# An antibody Fv against the HicA-like protein YcfA

Our target was YcfA, a predicted bacterial RNA-binding protein of the HicA-like mRNA interferase family: MNYREITRKLMALGCDELPRRGGGSHRKWFNPITQRVTSLPDWGSRDLKPGTIRAAMRQLGIEWKAFENLSKKQPMDEAKGTNPPCKSPPE

The starting antibody Fv was: VH: EVQLQESGPSLVKPSQTLSLTCSVTGVSITSGYWNWIRKFPGNKFEYMGYIDDDGDTFYNPSLKSRISFTRDTSKNQFYLKLNSVTTEDTATYYCAIAIATIWGAGTTVTVSS VL: DVVMTQSPVSLPVSLGDQASISCRSSQSLLYDNGNTYLHWFLQKPGQSPKLLIYKVSNLASGVPDRFSGSGSGTDFTFKISRVEAEDLGVYFCFQTLSGPYTFGGGTKLEIK

Co-folded model of the target and the binder:
């Protein structure tokens, strides 16, 4: 799973990126529900290691099942108006 | 719930160092992104900088020669030091988390002889 | 630094009126992820600041839907559809795209 795929799921869970002050490859992400942040490497189309992704979810206070059960192709993105913006997924 | 509370002196003499503490409950400071912001008389806010979850700091360039942030993870506190204060540093000082989603109550500091 | 220009400085209204506040930035607040990092907060007399709207138009948790935000690029608007007595205070825009973060000069909402 690459940076774009991971961060699309994070946005669906209501997380936001904090704009970086520097030019490094790491971008900072914020969960407004838990008030927690993590850093994710933006390696473009290169996949991040599963352990890195799991650590990021733990740091944000996101249950792995909630993240894993989301898909960029999930039916929730078809159901316009059933998934409020900036909220955690249902459950 | 996340709560922040500032503490420190209310009066500091010119040329001294202002030291303030932000005490945090409800989240570990190693998991958050922590800001210092001050409000001058006349409703003018100034962003002072941050200390992040990794312990990395950013300082407003207007202050960077005088300001430093540190933290104590065992006390769940982060700190502001502002050296060589003048009367222009008289303000209410706030700590805040992330994009200032939650603010402390603020502490008013007067710099006067 | 990004200069934030807010108008009006003072806004007297009657209860039930619409209120509208303008904020302009000296440069675009659009980031490469497609988001615009312009936010609004309120400080009521004697209270700590409270975030109302983030990223232009998103209501913060617990904020009534009579508050709204709009705009893009460098021009932004904050509105209250029907002003209530509890809305008194000073409203600020601020940006978190570029450090140091910068704030508008504030708009004091006053009930006539």
């Amino acid at each position: 799973m690459n940076y774009r795929e991971i961060t699309r799921k994070l946005m669906a869970l209501g997380c936001d990126e904090l704009p970086r002050r520097g030019g490094g490859s790491h971008r900072k992400w914020f969960n407004p529900i838990t008030q927690r942040v993590t850093s994710l490497p933006d390696w473009g189309s290169r996949d991040l290691k599963p352990g890195t992704i799991r650590a990021a979810m733990r740091q944000l206070g996101i249950e792995w099942k909630a993240f894993e059960n989301l898909s960029k192709k999930q039916p929730m993105d078809e159901a316009k108006g059933t998934n409020p913006p900036c909220k955690s997924p249902p459950e | 719930e996340v709560q922040l509370q500032e503490s420190g002196p209310s009066l500091v003499k010119p040329s001294q160092t202002l030291s303030l503490t932000c005490s945090v409950t409800g989240v570990s400071i190693t998991s958050g992104y922590w800001n210092w912001i001050r409000k001058f008389p006349g409703n003018k806010f100034e962003y002072m900088g941050y200390i992040d979850d990794d312990g990395d700091t950013f300082y407003n360039p207007s202050l960077k020669s005088r300001i430093s942030f540190t933290r104590d993870t065992s006390k769940n506190q982060f700190y502001l030091k502002l050296n060589s204060v003048t009367t222009e540093d008289t303000a209410t000082y706030y700590c805040a988390i992330a994009i200032a989603t939650i603010w402390g109550a603020g502490t008013t500091v007067t710099v006067s002889s | 630094d990004v200069v934030m220009t807010q108008s009006p400085v003072s806004l007297p209204v009657s209860l039930g009126d619409q209120a509208s506040i303008s904020c302009r930035s000296s440069q675009s607040l659009l980031y490469d992820n497609g988001n615009t990092y312009l936010h609004w907060f309120l400080q009521k007399p004697g209270q700590s600041p409270k975030l109302l709207i983030y990223k232009v138009s998103n209501l913060a948790s617990g904020v009534p839907d009579r508050f709204s935000g709009s705009g893009s690029g460098t021009d932004f608007t904050f509105k209250i559809s029907r002003v209530e007595a509890e809305d008194l205070g000073v409203y600020f825009c601020f940006q978190t795209l570029s450090g140091p973060y910068t704030f508008g000069g504030g708009t004091k909402l006053e009930i006539k």

The site ran from the target's Asp16–Arg21 loop across strands carrying Lys28, Phe30 and Gln35–Val37. The light chain mostly covered the loop, and the heavy chain the strands. Numbering is sequential along each chain, and residues not labelled heavy or light are the target's. Every structure and binding outcome here was computed, and none was measured.

## Heavy p.Phe58Trp

Relative to the starting design, our current lead, this change did not alter the predicted association. Both rings lay against Arg21 from CDR-H2, so the larger indole apparently added little. Light Tyr31 lost its hydrogen bond to the Arg20 backbone at no evident cost.

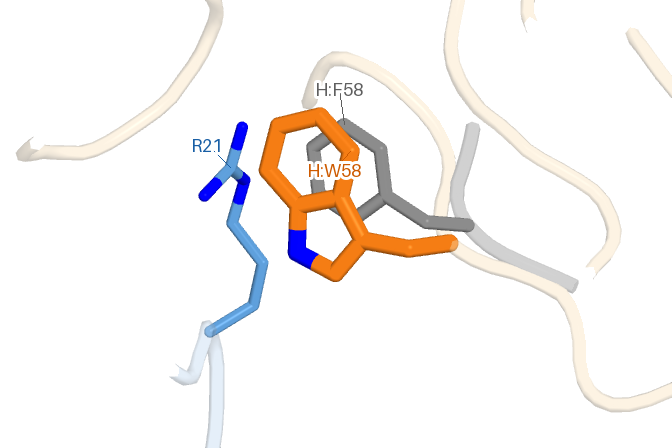
Heavy p.Phe58Trp beside Arg21, with the old side chain gray, the new one orange and target residues blue. Dashes in these pictures mark polar contacts in a single prediction; a bond that most other predictions lack is treated as absent in the text.

## Light p.Tyr31Asn and p.Thr96Tyr

With this pair, predicted binding went down. In CDR-L1, light Tyr31 had rested on Glu17 and Pro19, whereas asparagine held no lasting contact. Light Tyr96 reached Pro19, but light Leu97 left it, and the salt bridge from light Asp32 to Arg27 disappeared. The new ring seemingly could not compensate.

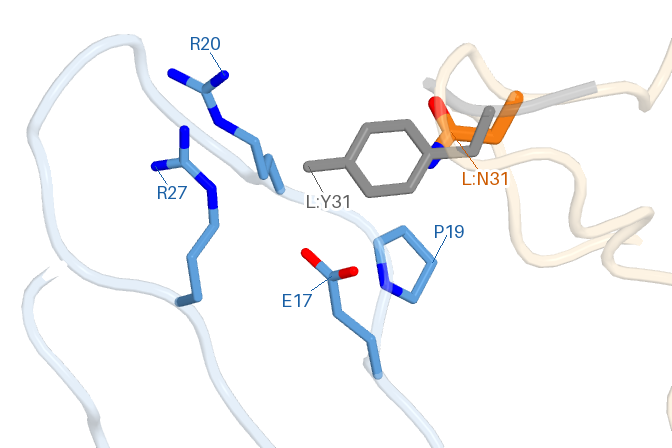
Light p.Tyr31Asn with Glu17, Pro19, Arg20 and Arg27.

## Light p.Asn33Lys and p.Lys55Arg

Against this mutant, the current lead had a large predicted advantage. Light Asn33 had hydrogen-bonded to Glu17, and light Lys55 had formed a salt bridge with Asp16. Positive side chains looked reasonable beside those acids, yet no reliable complex emerged, leaving the cause unresolved.

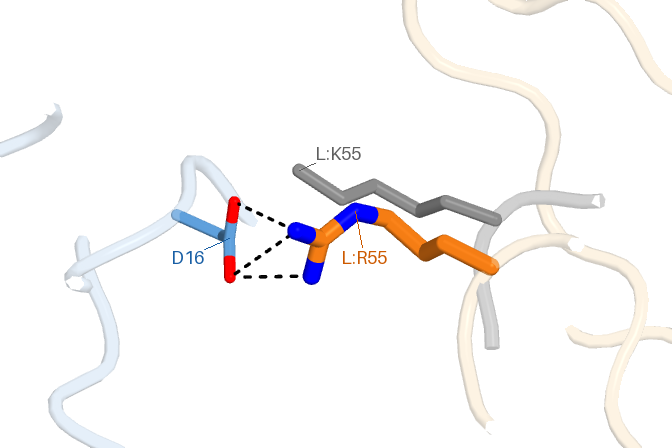
Light p.Lys55Arg beside Asp16.

## Heavy p.Thr101Ile and light p.Tyr54Phe

The computed effect on binding was a large reduction. Heavy Thr101, in CDR-H3, had touched Phe30 and hydrogen-bonded to Gln35, while light Tyr54, in the framework, only grazed Asp16. Each change removed a hydroxyl, but without a dependable pose we could blame neither.

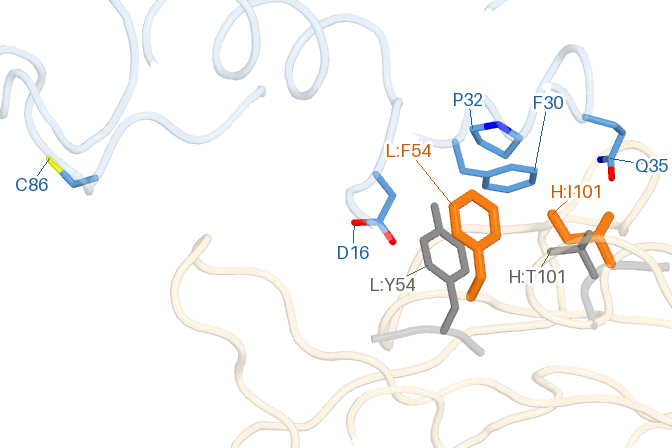
Heavy p.Thr101Ile and light p.Tyr54Phe near Asp16, Phe30 and Gln35.

## Heavy p.Thr101Ala

This mutant was a weaker predicted binder than the current lead. Alanine lost threonine's contact with Phe30 and its hydrogen bond, and merely brushed Gln35. A lone methyl group was probably too small to fill this spot.

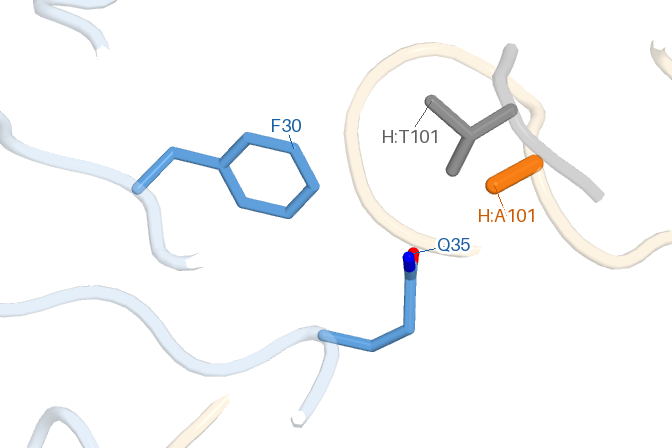
Heavy p.Thr101Ala with Phe30 and Gln35.

## Heavy p.Ser31Phe with light p.Tyr31Leu and p.Thr96Ser

Together, these changes greatly weakened the predicted association. Heavy Ser31, in CDR-H1, had sat against Arg36 and shared a backbone hydrogen bond with Val37. The mutant could not be placed confidently. Bulk beside that close backbone approach may have hurt, as may losing the light Tyr31 ring; light Thr96 had hardly met Pro19.

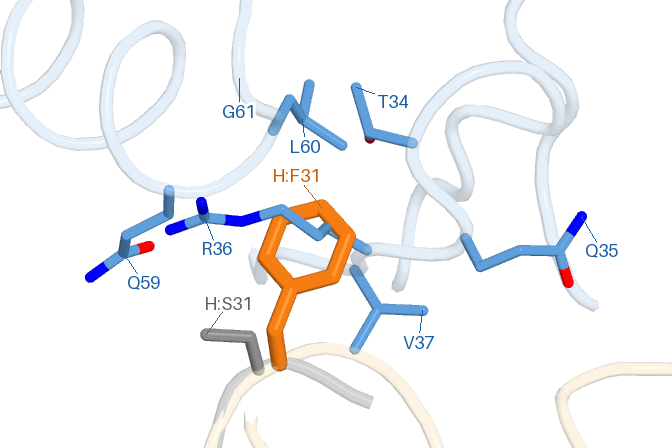
Heavy p.Ser31Phe, overlaid on the earlier pose, near Gln35, Arg36 and Val37.

## Heavy p.Asp52Leu with light p.Tyr31Arg and p.Asp32Ser

Here, computed binding fell sharply, and no convincing pose remained. Heavy Asp52 had been one of three CDR-H2 aspartates paired with Lys28, and light Asp32 had bridged to Arg27, though close to the like-charged Glu17. Removing both salt bridges along with the ring on Pro19 was plausibly too much.

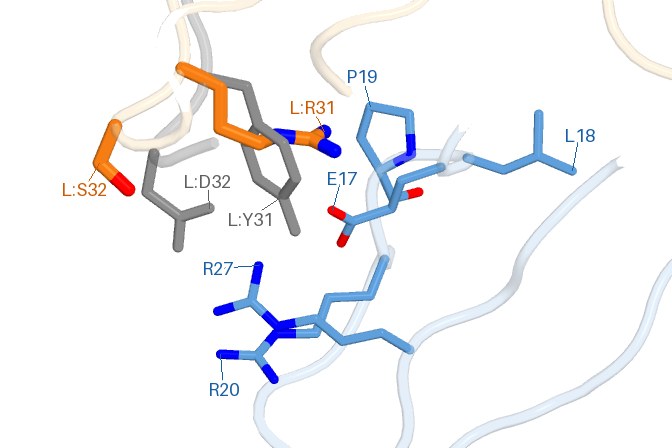
Light p.Tyr31Arg and p.Asp32Ser, overlaid on the earlier pose, near Glu17, Pro19 and Arg27.

## Heavy p.Thr57Ser with light p.Tyr31Lys and p.Tyr54Phe

The predicted binding comparison favored the current lead. The Fv adopted a different pose, in which light Lys31 paired with Asp16 instead of covering Glu17 and Pro19. Neither heavy Ser57 nor light Phe54 held a contact. A new salt bridge apparently did not repay the loss of the original arrangement.

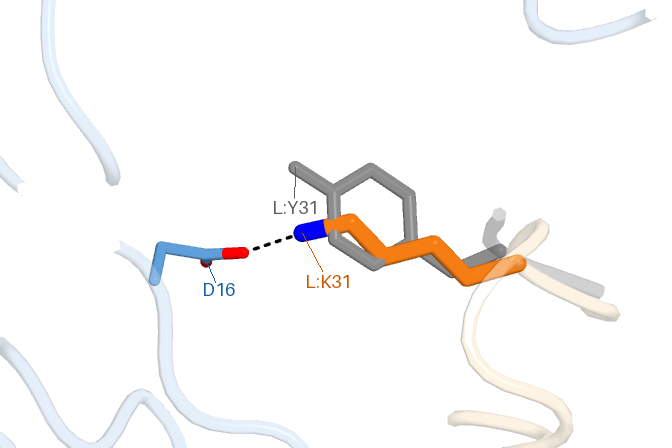
Light p.Tyr31Lys beside Asp16, with the old binder overlaid on the new pose.

## Heavy p.Gly32Ile, p.Tyr33Asn and p.Thr101Leu

The modelled effect was a steep drop in binding, with no trustworthy structure. Heavy Tyr33 had spanned Leu18, Lys28 and Val37, a surface asparagine could scarcely cover. Isoleucine added bulk where heavy Gly32 skimmed Gln35 and Val37, and leucine removed the heavy Thr101 hydroxyl. Any of these could have contributed.

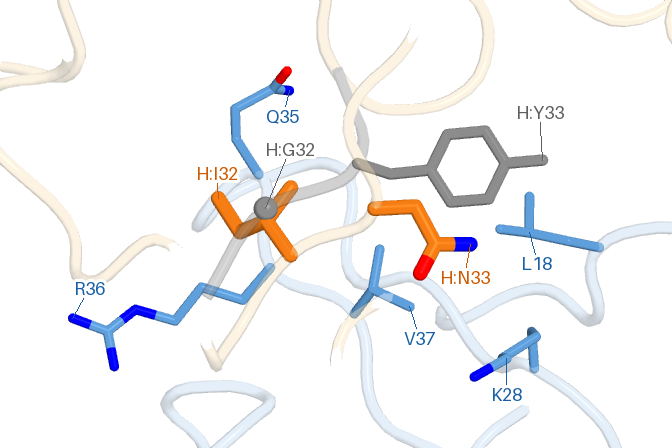
Heavy p.Tyr33Asn and p.Gly32Ile with Leu18, Lys28, Gln35 and Val37.

## Heavy p.Ser31Arg, p.Ile97Met and p.Ile102Gln

This mutant was predicted to bind far more weakly than the current lead. Both CDR-H3 isoleucines had leaned on Gln35, and heavy Ser31 on Arg36. Replacing branched side chains with flexible ones and bringing a positive charge toward Arg36 were both suspects, but no pose was firm enough to tell.

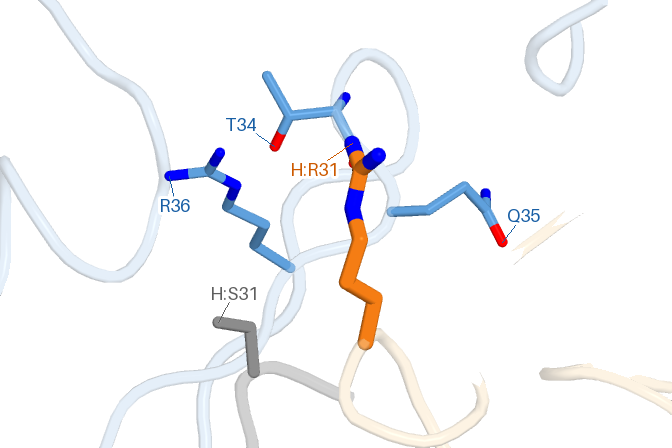
Heavy p.Ser31Arg near Thr34, Gln35 and Arg36.

## Heavy p.Ser31Ala, p.Ile97Tyr and p.Thr101Phe

These changes severely weakened the modelled association, again leaving the pose uncertain. Alanine could in principle have kept the backbone bond to Val37. Two new aromatic rings may have crowded the space by Phe30 and Gln35, although nothing isolated their effect.

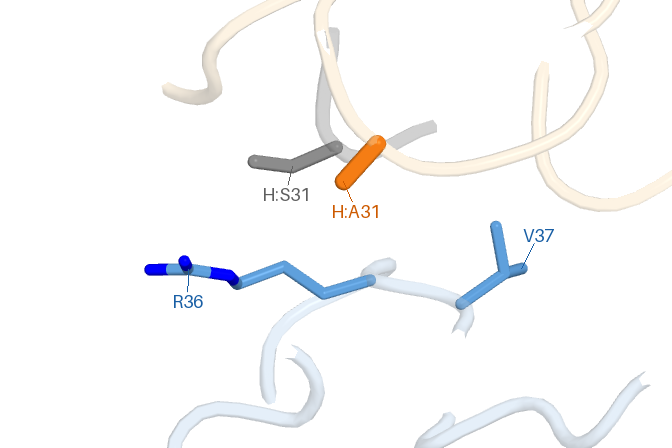
Heavy p.Ser31Ala, overlaid on the earlier pose, with Arg36 and Val37.

## Heavy p.Val27Leu and p.Phe58Trp

With these two, predicted binding went up, and the mutant became the current lead. Heavy Val27, in CDR-H1, had only grazed Thr34 and Arg36; the longer leucine settled against Gln35 and Arg36. Heavy Ser31 also gained a hydrogen bond to Arg36. Heavy Trp58 stayed on Arg21 and had been neutral alone, making leucine's reach the likelier explanation.

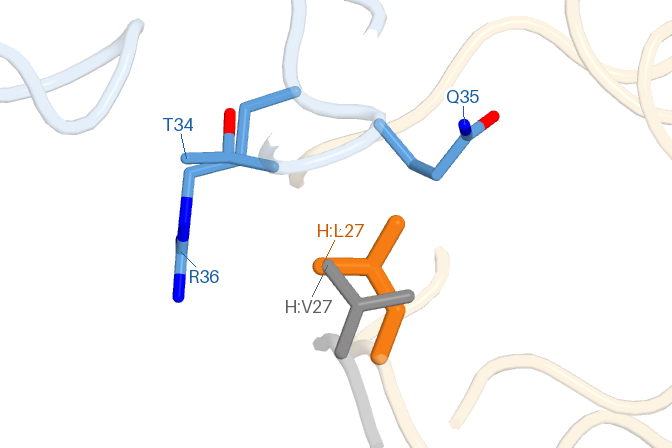
Heavy p.Val27Leu with Thr34, Gln35 and Arg36.

## Heavy p.Ile99His

Against the current lead, the predicted advantage went to the mutant, which we carried forward. In CDR-H3, isoleucine had scarcely reached Leu18. Histidine lay against it and hydrogen-bonded to the Glu17 backbone, while heavy Thr101 engaged Phe30 and Gln35. A flat, polar ring seemed to suit this mix of hydrocarbon and exposed backbone.

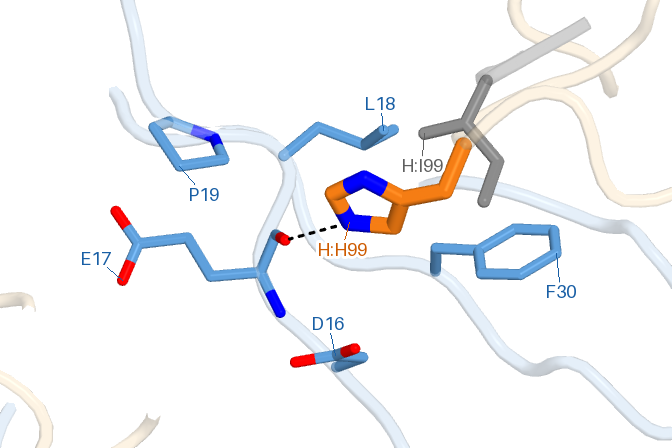
Heavy p.Ile99His near Glu17, Leu18 and Pro19.

## Heavy p.Thr101His

The computed effect on binding was neutral, so we kept the current lead. Histidine gave up threonine's hydrogen bond to Gln35 but, unlike alanine, still reached Phe30. That suggested the hydrogen bond was dispensable when a suitable side chain covered the ring.

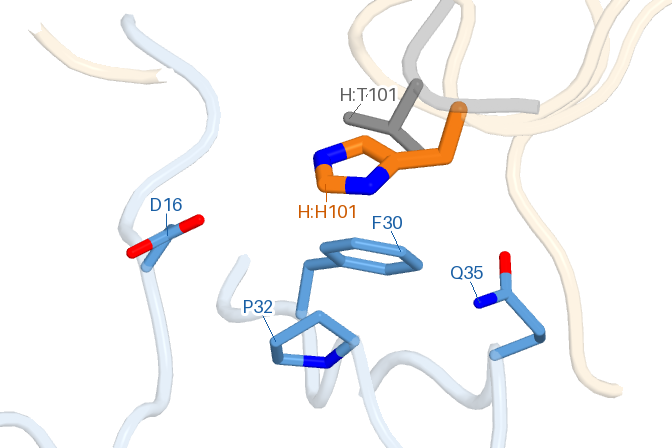
Heavy p.Thr101His with Phe30 and Gln35.

## Heavy p.Leu27Val, p.His99Phe and p.Thr101Asp

This mutant was expected to bind more weakly than the current lead. Heavy Val27 withdrew from close contact with Gln35. Heavy Phe99 touched Asp16 and Leu18 but could not hydrogen-bond to Glu17, and heavy Asp101 kept Phe30 but lost the bond to Gln35. Heavy Tyr33 also left Lys28. The cost could have been shared.

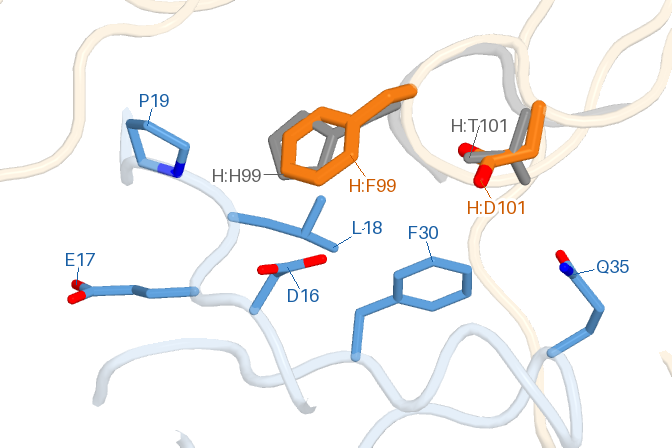
Heavy p.His99Phe and p.Thr101Asp near Asp16, Glu17, Leu18, Phe30 and Gln35.

## Heavy p.Ile97Val and p.Thr101His with light p.Tyr54Asn

These changes strengthened the predicted association, giving a new current lead in a shifted pose. Heavy Val97 added Phe30 to its Gln35 contact, heavy His101 rested on Phe30, and heavy Ala98 reached Leu18. Light Asn54 hydrogen-bonded to Asp16, where tyrosine had held no stable contact. Heavy His99 lost its bond to Glu17, so that bond was apparently not essential. Histidine 101 of the heavy chain had been neutral alone, hinting that the smaller residues let the Fv reseat itself.

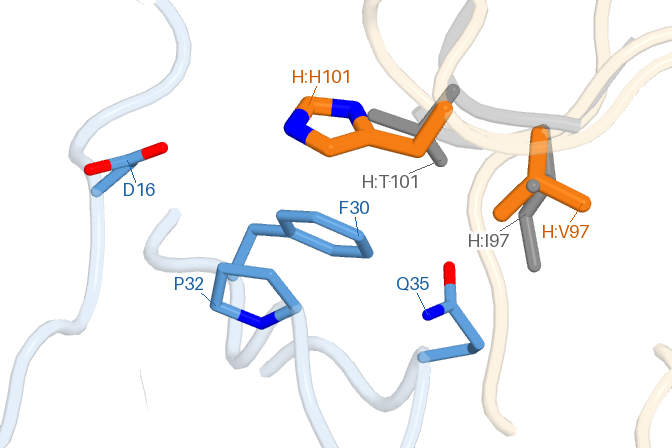
Heavy p.Thr101His and p.Ile97Val near Asp16, Phe30 and Gln35.

## Heavy p.Val97Ile

On restoring isoleucine, predicted binding stayed put, and valine remained in the current lead. Heavy Ile97 kept Gln35 but not Phe30, and the bond from light Asn54 to Asp16 vanished. Neither valine nor that bond, then, seemed to account for the preceding gain by itself.

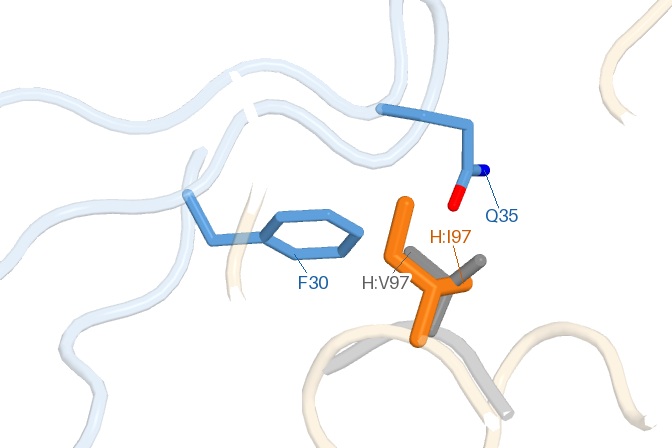
Heavy p.Val97Ile with Phe30 and Gln35.

## Heavy p.Gly32Arg and light p.Asn54Asp

The current lead won this predicted binding comparison by a wide margin. Heavy Arg32 hydrogen-bonded to the Thr34 and Gln35 backbone but brought its charge close to Arg36. Light Asp54 replaced a hydrogen bond to Asp16 with another like-charge encounter. The pose shifted, and heavy Val2, Leu27 and Tyr33 lost contact with Gln35, Arg36 and Lys28, respectively. Repulsion and displacement probably outweighed the new bonds.

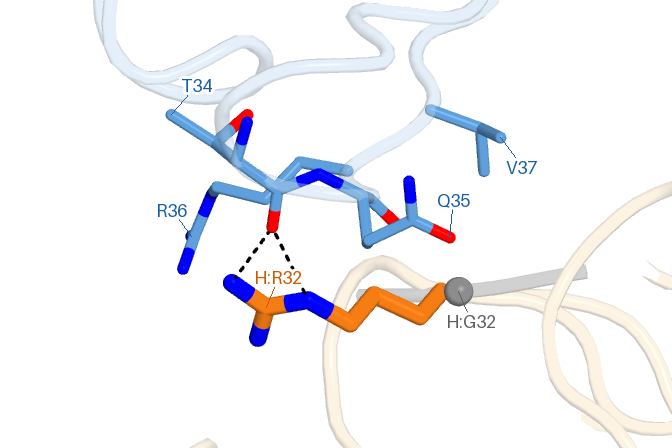
Heavy p.Gly32Arg with Thr34, Gln35, Arg36 and Val37.

## The design we ended with

The overall best carried heavy p.Val27Leu, p.Phe58Trp, p.Ile97Val, p.Ile99His and p.Thr101His, plus light p.Tyr54Asn. It was predicted to bind far better than the start, through a confidently modelled interface.

Its sequences were: VH: EVQLQESGPSLVKPSQTLSLTCSVTGLSITSGYWNWIRKFPGNKFEYMGYIDDDGDTWYNPSLKSRISFTRDTSKNQFYLKLNSVTTEDTATYYCAVAHAHIWGAGTTVTVSS VL: DVVMTQSPVSLPVSLGDQASISCRSSQSLLYDNGNTYLHWFLQKPGQSPKLLINKVSNLASGVPDRFSGSGSGTDFTFKISRVEAEDLGVYFCFQTLSGPYTFGGGTKLEIK

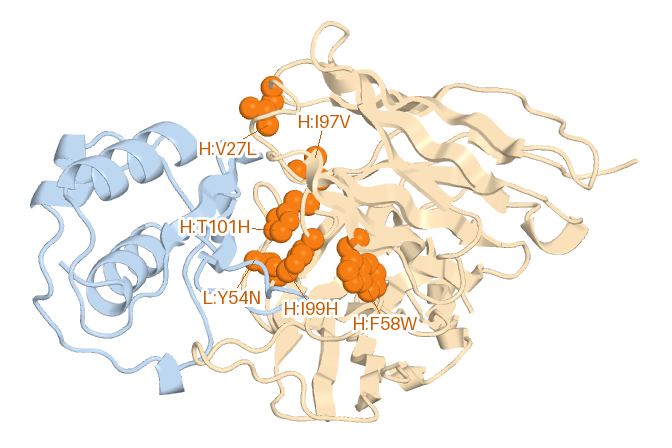
The final complex, with the target pale blue, the binder pale orange and side chains that differ from the start as orange spheres.

## What this target wanted

On the strands, the predictions favored keeping heavy Asp52, Asp53 and Asp54 around Lys28, heavy Tyr33 over Leu18 and Lys28, and small residues at heavy 31 and 32 near the Val37 backbone. Gln35 suited aliphatic neighbors: leucine at heavy 27, valine or isoleucine at heavy 97, and isoleucine at heavy 102. Phe30 accepted threonine or histidine at heavy 101.

On the loop, they favored histidine at heavy 99 against Leu18, either tested aromatic at heavy 58 against Arg21, and light Tyr31 and Tyr37 over Glu17 and Pro19. Asp16 was met by light Lys55 and a neutral, polar light Asn54.

The predictions disfavored alanine at heavy 101. They also went against mutants that replaced light Tyr31, put large hydrophobic residues at heavy 101, or set like charges beside Arg36 and Asp16, although those changes always came with others. Overall, they favored modest adjustments in fit around an intact core of rings and salt bridges.